Side-chain changes in a nanobody designed against Selenoprotein F

The target was Selenoprotein F from Neoptera, or possibly one domain of it: MVKRYAQARLEVCTCKFGVYPQIQAFVKSDRPSKFPNLQIKYVRGLDPIIKLMDKDGNIQDVLAIEKWDTDTVEEFLKTHLISPDEEKEDYLRTNEI

The starting nanobody (VHH), numbered sequentially along the chain like the target, was: QVQLVESGGALVQPGGSLRLSCAASGFISDEADPRWYRQAPGKEREWVAGMRLPLSLISYEDSVKGRFTISRDDARNTVYLQMNSLKPEDTAVYYCNVNQDGPYWGQGTQVTVSS

Computed backbone of the complex, before any changes:
């Protein structure tokens, strides 16, 4: 069973896109827009990281992602972010019990 | 802290046009990610269009490319979705979403495309 998070923030410097082309490819594609609880934040001088947070924004974990390829970033987010549909579905199932 | 209110949903004929508005009641960051999603009956909510600031990257789901346009009016603190050439398959509740220090959602606005 994989731990799931309410939100994520990908932090990266645009100044480092040339050094991390797989991260640049993810950030500049339409892939991030598919995750409503993902924020992309541009931080000067920062190597790429993902912060994983609970529903209140408390940081639960921080991952260094500079060696990840574009598909790995997307698959990680699919696996570890709670989607709005899943929250709604869980609410409805709980309400029916 | 921000509250989002969608408006502009209506019943329209196929081929028609609508403009959806998402008005924000608080500050929207220069680094916010305004997005539109939709949910048809019995389906999962799907992403439709997004804008990523400050890079101003705009992207669309394949089935709406060339028909829908996302835009923003900073003076009015509002995000729009212009929908042209509407099809019955576009029938759904449309939601706006802004992620800035957490995701914020509107209540949704119903779009129905039917003869």
């Amino acid at each position: 069973m994989v731990k799931r998070y309410a939100q994520a923030r990908l932090e990266v410097c645009t100044c480092k896109f040339g050094v991390y082309p797989q991260i640049q490819a993810f950030v500049k594609s339409d892939r991030p827009s598919k995750f409503p609880n993902l924020q992309i934040k541009y931080v000067r001088g920062l190597d790429p990281i993902i912060k994983l947070m609970d529903k209140d924004g408390n940081i639960q974990d921080v991952l260094a992602i500079e060696k990840w390829d574009t598909d790995t970033v997307e698959e990680f987010l699919k696996t570890h972010l709670i989607s709005p549909d899943e929250e709604k579905e869980d609410y409805l199932r709980t309400n029916e019990i | 802290q921000v509250q989002l209110v969608e408006s502009g949903g209506a019943l329209v004929q196929p081929g028609g046009s609508l403009r959806l508005s998402c008005a924000a009641s608080g500050f929207i960051s220069d680094e916010a990610d305004p997005r539109w999603y939709r949910q048809a009956p019995g389906k999962e909510r799907e992403w439709v269009a997004g804008m990523r600031l400050p890079l101003s990257l705009i992207s669309y789901e394949d089935s709406v490319k060339g028909r829908f346009t996302i835009s923003r009016d900073d003076a009015r603190n509002t995000v729009y979705l212009q929908m042209n050439s509407l099809k019955p398959e576009d029938t759904a509740v449309y939601y706006c979403n802004v992620n800035q220090d957490g995701p914020y959602w509107g209540q949704g606005t119903q779009v129905t495309v039917s003869s």

All structures and effects described here came from computation, and none was measured by experiment.

The interface with the target after D33->S was plausibly less stable than in the starting design, which served as the first template. Binder D33, in CDR1, had only grazed target I40, and the serine variant could not be placed reliably on the target. So slight a contact did not explain the loss, although the aspartate may have helped to shape its own loop. The change was discarded.

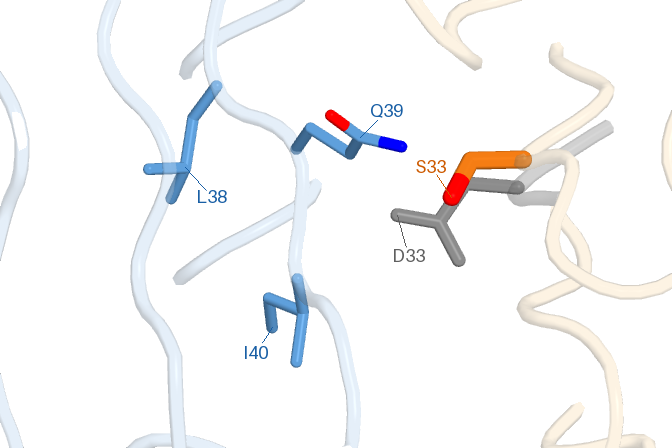
D33->S is shown near target L38, Q39 and I40, with the old side chain in gray, the new one in orange and target residues in blue. The close-ups each come from a single predicted structure, whose polar contacts are dashed; the discussion ignores those that don't recur across predictions.

Modelling R52->K suggested better binding to the target. In CDR2, the arginine had hydrogen bonded to the backbone of target V27 and S29 and rested against P32. Lysine kept the positive charge and the bond to S29, and lay against target K28 instead. Its smaller tip may have fitted this stretch of backbone more easily. The contacts did not fully explain the gain, since binder R35 also lost its hydrogen bonds to the backbone of target F35 and L38. This variant became the template.

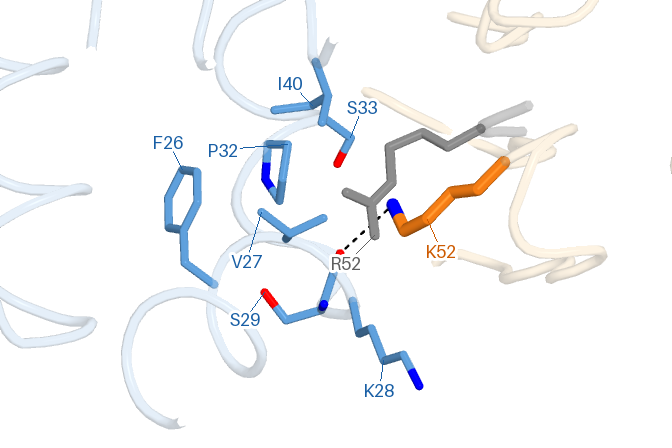
R52->K is shown with target V27, K28, S29 and P32.

The predicted effect of R35->L on binding, judged against the new template, was a large reduction. Binder R35, in CDR1, had lain against S33 in a target helix, and with leucine there was no dependable model of the complex. Leucine is shorter, branched and uncharged, so it may have been a poor substitute beside a polar surface. Arginine was retained.

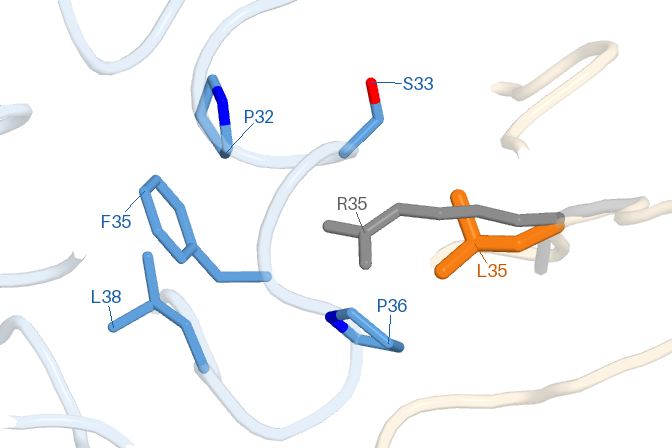
R35->L is overlaid on the template's pose beside target P32, S33, F35 and P36.

In variant N99->R + G102->F, predicted target binding was greatly diminished. Both changes lay in CDR3, where N99 had hydrogen bonded to the backbone of target P36 and L38 and touched Q39, while G102 had just brushed target Q7. No convincing bound arrangement emerged. Arginine may have been too long to make the amide's bonds, or the loop may have needed the flexibility of glycine, but the two effects could not be separated. Neither change was kept.

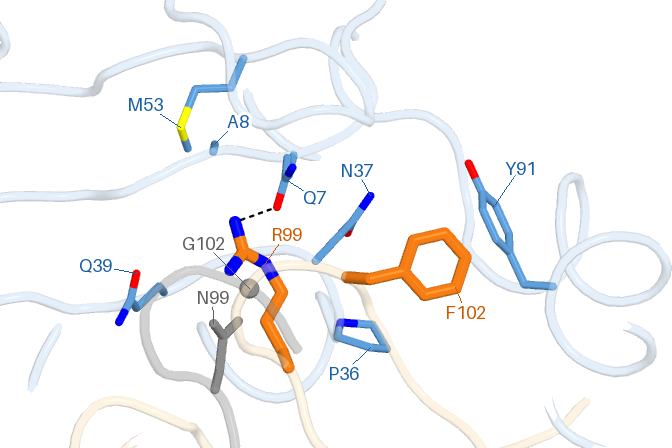
N99->R + G102->F is shown with target Q7, P36, N37 and Q39.

The interface after Q100->L was plausibly much less stable. The CDR3 glutamine had made only marginal contact with Q39 on a target strand, yet the leucine variant had no well-defined position on the target. That contact was too weak to account for the result. A hydrophobic side chain may have been unsuitable next to the polar Q39, and the template was left unchanged.

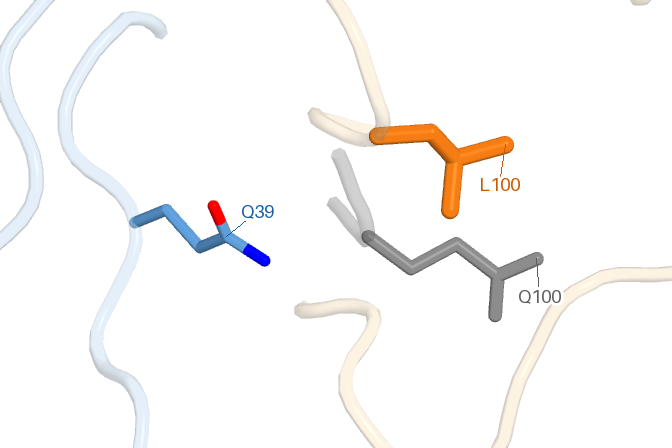
Q100->L is shown beside target Q39.

Modelling L57->F suggested much poorer binding. Binder L57, in CDR2, had rested against target K28, whose side chain offers a nonpolar stem beneath its charged tip. Phenylalanine was also hydrophobic, but the complex could no longer be modelled with confidence. A broad, rigid ring probably fitted this site less well than leucine, which stayed in place.

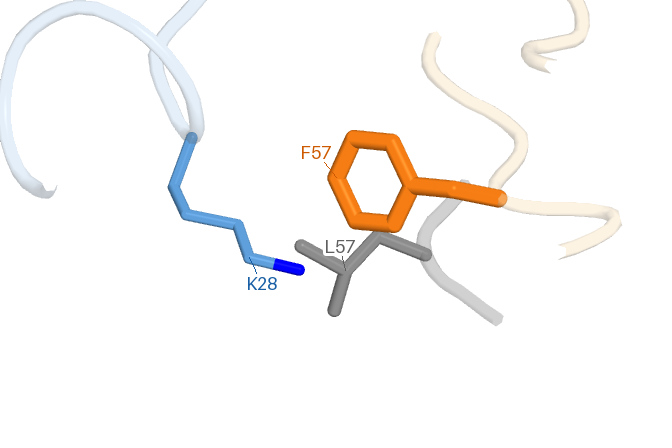
L57->F is shown beside target K28.

The computed effect of D33->N + D101->E on binding was a reduction. Binder D33 had lightly touched target I40, and D101, in CDR3, had done the same with target Q7 and Q39. Although both changes were conservative, one removing a charge and the other lengthening an acidic side chain, the variant's placement was uncertain. The faint original contacts offered no explanation, and neither change could be blamed alone. Both were dropped.

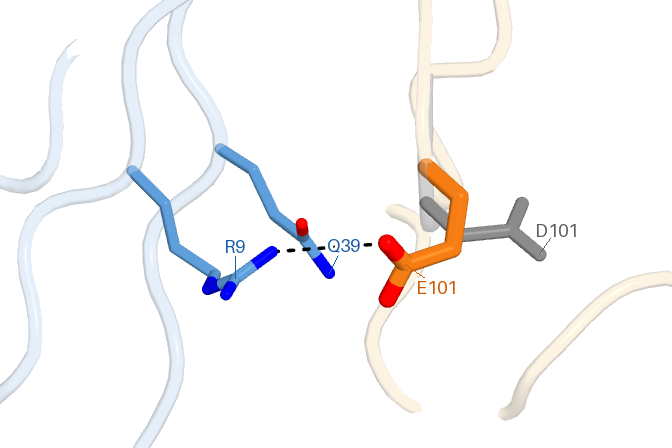
D101->E is shown with target R9 and Q39.

In variant L55->Y, target binding was predicted to be greatly diminished. The CDR2 leucine had made a nonpolar contact with the target's strand residue Y42. Tyrosine might in principle have stacked against that ring, but no reliable complex was obtained. Its extra bulk or its hydroxyl group may have been hard to accommodate, and leucine was retained.

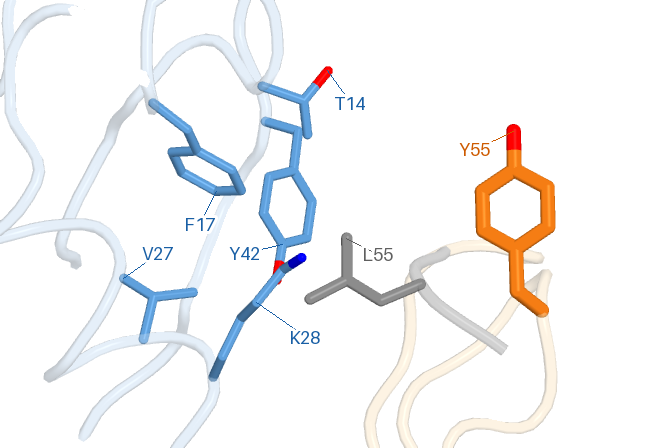
L55->Y is overlaid on the template's pose near target T14, F17, K28 and Y42.

The interface after R35->M + S59->R was plausibly far less stable. Binder R35 had contacted target S33, and S59, in CDR2, had hydrogen bonded to target D30. An arginine at 59 could conceivably have paired with that aspartate, but the variant found no clear way to sit on the target. Removing R35 had already been costly with leucine, so the result said little about position 59 itself. The pair was set aside.

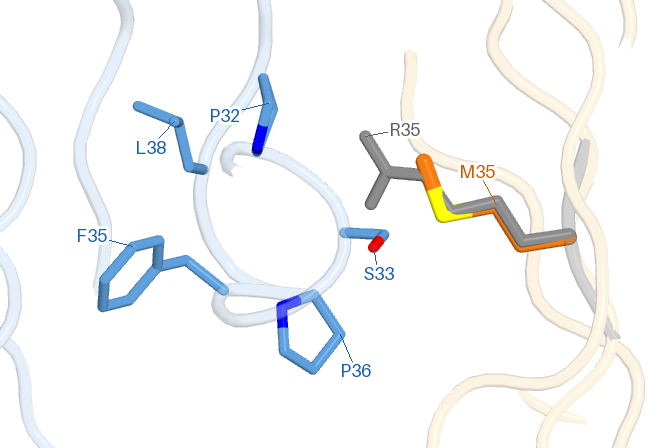
R35->M is overlaid on the template's pose beside target P32, S33, F35 and P36.

Modelling P54->F suggested much better binding. The CDR2 proline had touched target Y42, whereas phenylalanine kept that contact and also reached T14 in a target helix. In addition, binder E31 now lay against target K41 and Y42 and hydrogen bonded to the backbone of Y42. The ring probably covered surface that proline had been too small to reach, and may have helped CDR1 settle against the strand. Unlike the neighboring positions 55 and 57, this one appeared to have room for an aromatic group. The variant became the template.

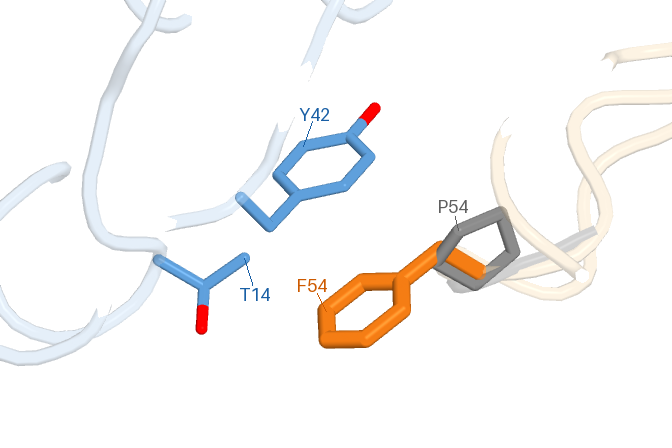
P54->F is shown with target T14 and Y42.

The predicted effect of N99->W, judged against this template, was a large reduction in binding. Tryptophan gave up the asparagine's hydrogen bonds to the backbone of target P36 and L38. It spread instead across target Q7, N37, L38 and Q39 and hydrogen bonded to Q39, while binder R45 and Q100 gained backbone hydrogen bonds to target D85 and Q39, respectively. However, binder E31 lost its contact with K41 and its bond to Y42, and R35 came away from target S33. The bulky ring seemed to have won new contacts by displacing more valuable ones, and it was not kept.

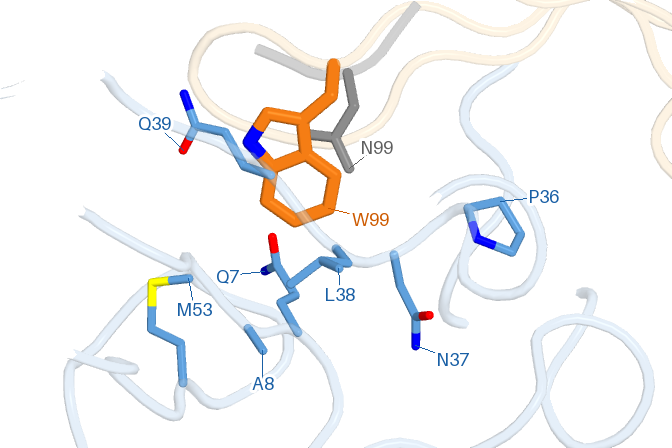
N99->W is shown with target Q7, P36, N37, L38 and Q39.

In variant R35->S + N99->H, computed target binding was greatly diminished. The changes removed the arginine that lay against target S33 and the asparagine that bonded to the backbone of target P36 and L38, and no trustworthy model of the complex resulted. Both replacements were polar, but serine lacks the reach of arginine and histidine presents its bonding atoms differently from an amide. Either could have been responsible, and both were discarded.

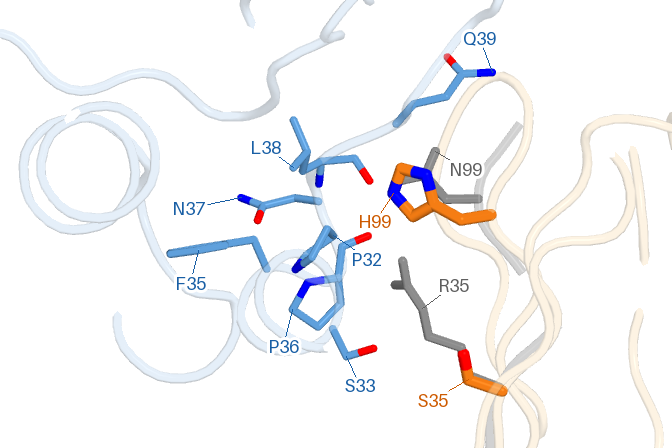
R35->S + N99->H is overlaid on the template's pose beside target S33, P36, L38 and Q39.

The interface after P34->L + P103->S was plausibly more stable. Binder position 34, in CDR1, made no consistent target contact as either proline or leucine. In CDR3, P103 had rested against target N37, whereas serine hydrogen bonded to the backbone of P36 in a target loop. The gain came even though binder E31 lost contact with target K41, N99 lost contact with target Q39, and D101 lost a salt bridge to target R9. The new hydrogen bond may have helped, as may the loop freedom that comes with removing prolines, but neither change was tested alone. Both entered the template.

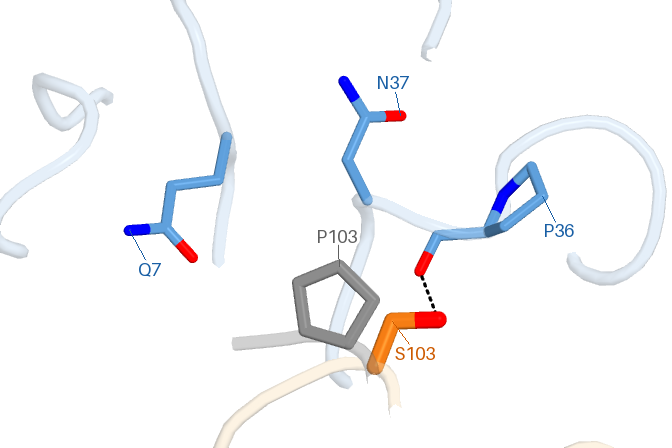
P103->S is shown with target Q7, P36 and N37.

Modelling R35->K suggested much poorer binding than that of the updated template. Lysine preserved the positive charge but only skimmed target S33, against which arginine had rested. Charge alone therefore seemed insufficient here, and the length and flat guanidinium group of arginine probably mattered. The same exchange had been favorable at binder position 52, which showed how much a conservative change could depend on its surroundings. R35 was retained.

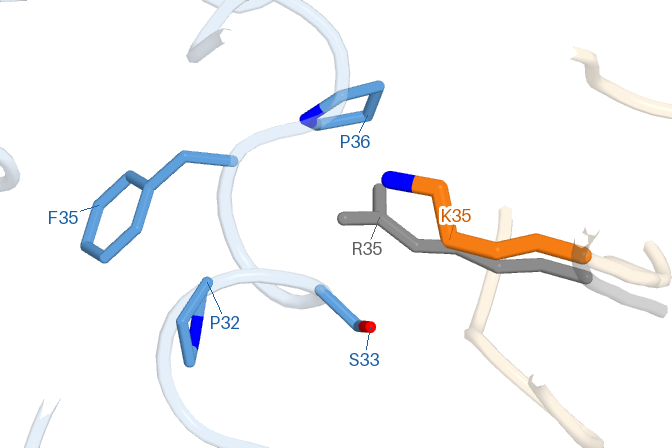
R35->K is shown with target P32, S33, F35 and P36.

The expected effect of D33->I + S103->F on binding was a large reduction. Binder D33 had been at the fringe of target I40, and S103 had bonded to the backbone of target P36. With hydrophobic residues at both positions, the nanobody could not be positioned with any certainty. Phenylalanine has no hydroxyl to offer the backbone, but replacing D33 had also been unfavorable on its own with serine, so the cause remained ambiguous. Neither change was carried forward.

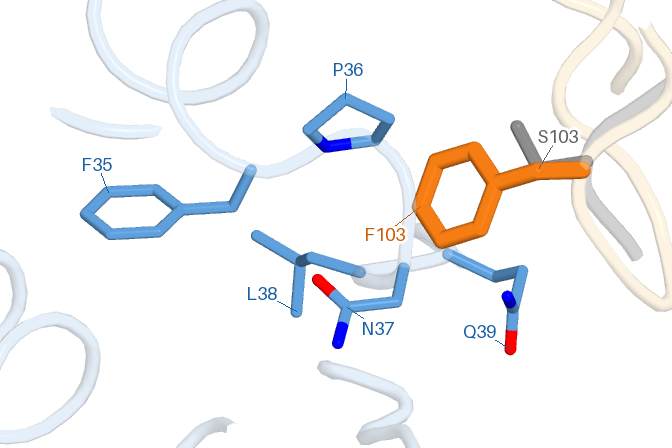
S103->F is overlaid on the template's pose near target P36, N37, L38 and Q39.

In variant E31->V, predicted target binding was diminished. The CDR1 glutamate had lain along target Y42 and hydrogen bonded to its backbone, whereas valine hardly reached that residue. New contacts of binder L55 with target K28 and of binder N99 with target Q39 did not compensate. A short, nonpolar side chain was probably unable to satisfy the strand's backbone, and glutamate was kept.

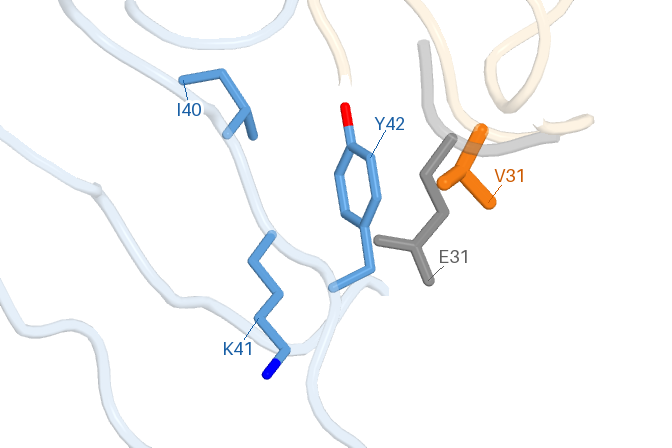
E31->V is shown with target I40, K41 and Y42.

The interface after R35->Y was plausibly much less stable. Tyrosine rested against target S33 just as arginine had, so the contacts did not explain the difference. Together with the leucine and lysine variants, the result suggested that neither bulk nor charge was enough, and that this position favored the particular combination of shape and polarity in arginine. The template was unchanged.

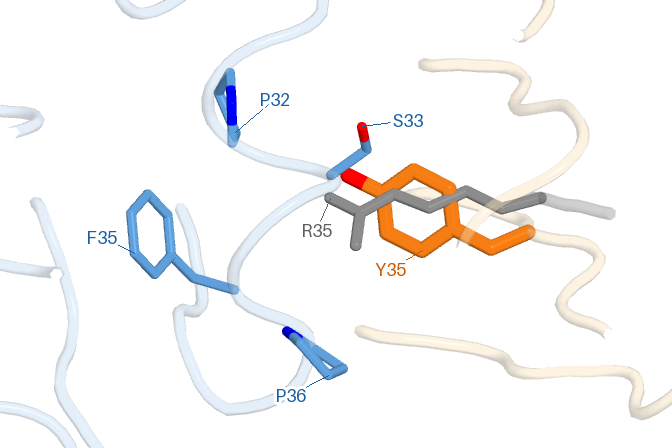
R35->Y is shown with target P32, S33, F35 and P36.

Modelling S103->Y suggested poorer binding. Tyrosine lay against target P36 and N37 but lost the hydrogen bond that serine had made to the P36 backbone. Its hydroxyl, at the far end of a ring, was presumably too distant to stand in for that of serine. A small polar residue thus appeared to suit this CDR3 position better than a large aromatic one, and serine was retained.

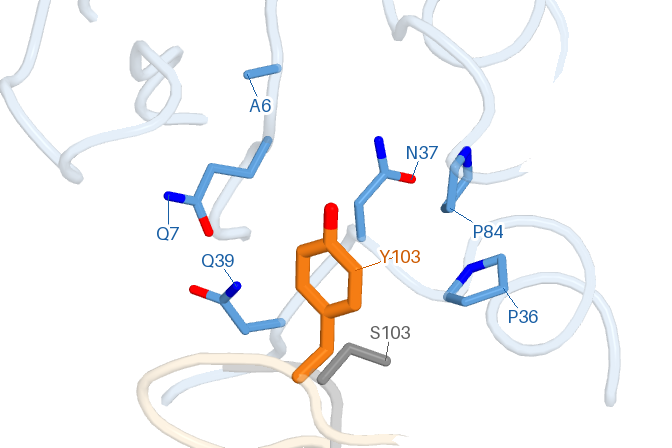
S103->Y is shown with target Q7, P36, N37 and Q39.

The best design overall carried P34->L + R52->K + P54->F + P103->S. It was predicted to bind much better than the starting nanobody, and its interface was modelled with confidence. Its sequence was: QVQLVESGGALVQPGGSLRLSCAASGFISDEADLRWYRQAPGKEREWVAGMKLFLSLISYEDSVKGRFTISRDDARNTVYLQMNSLKPEDTAVYYCNVNQDGSYWGQGTQVTVSS

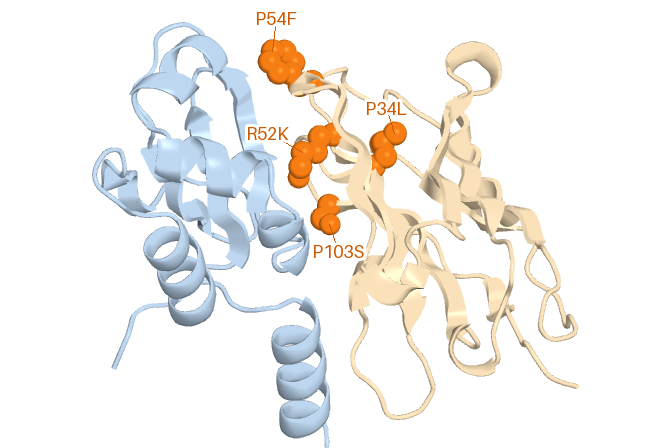
The final complex is shown with the target in pale blue, the binder in pale orange and the side chains that differ from the start as orange spheres.

Taken together, the predictions favored a binder that offered well-placed polar groups to the target's backbone. Binder E31 bonded to the backbone of target Y42, K52 to that of S29, N99 to that of P36 and L38, and S103 to that of P36. The choices that fared best were a long acidic side chain at 31, lysine at 52, a compact amide at 99 and a small hydroxyl residue at 103, the last introduced together with leucine at 34. Arginine at 35, against target S33, outperformed every alternative tried. The framework also took part, with Y37 bonding to the backbone of target S33, W47 lying against D30 and S33, and W105 against P36, although these positions were never varied.

For nonpolar contact, the predictions favored phenylalanine at binder position 54, spanning target T14 and Y42, and leucines at 55 and 57, against target Y42 and K28. They disfavored aromatic rings at 35, 55, 57, 99 and 103, and the loss of a backbone hydrogen bond at 31, 99 or 103 in exchange for packing. They also argued for leaving binder D33 and Q100 in place, since a residue that made little contact with the target was not necessarily free to change.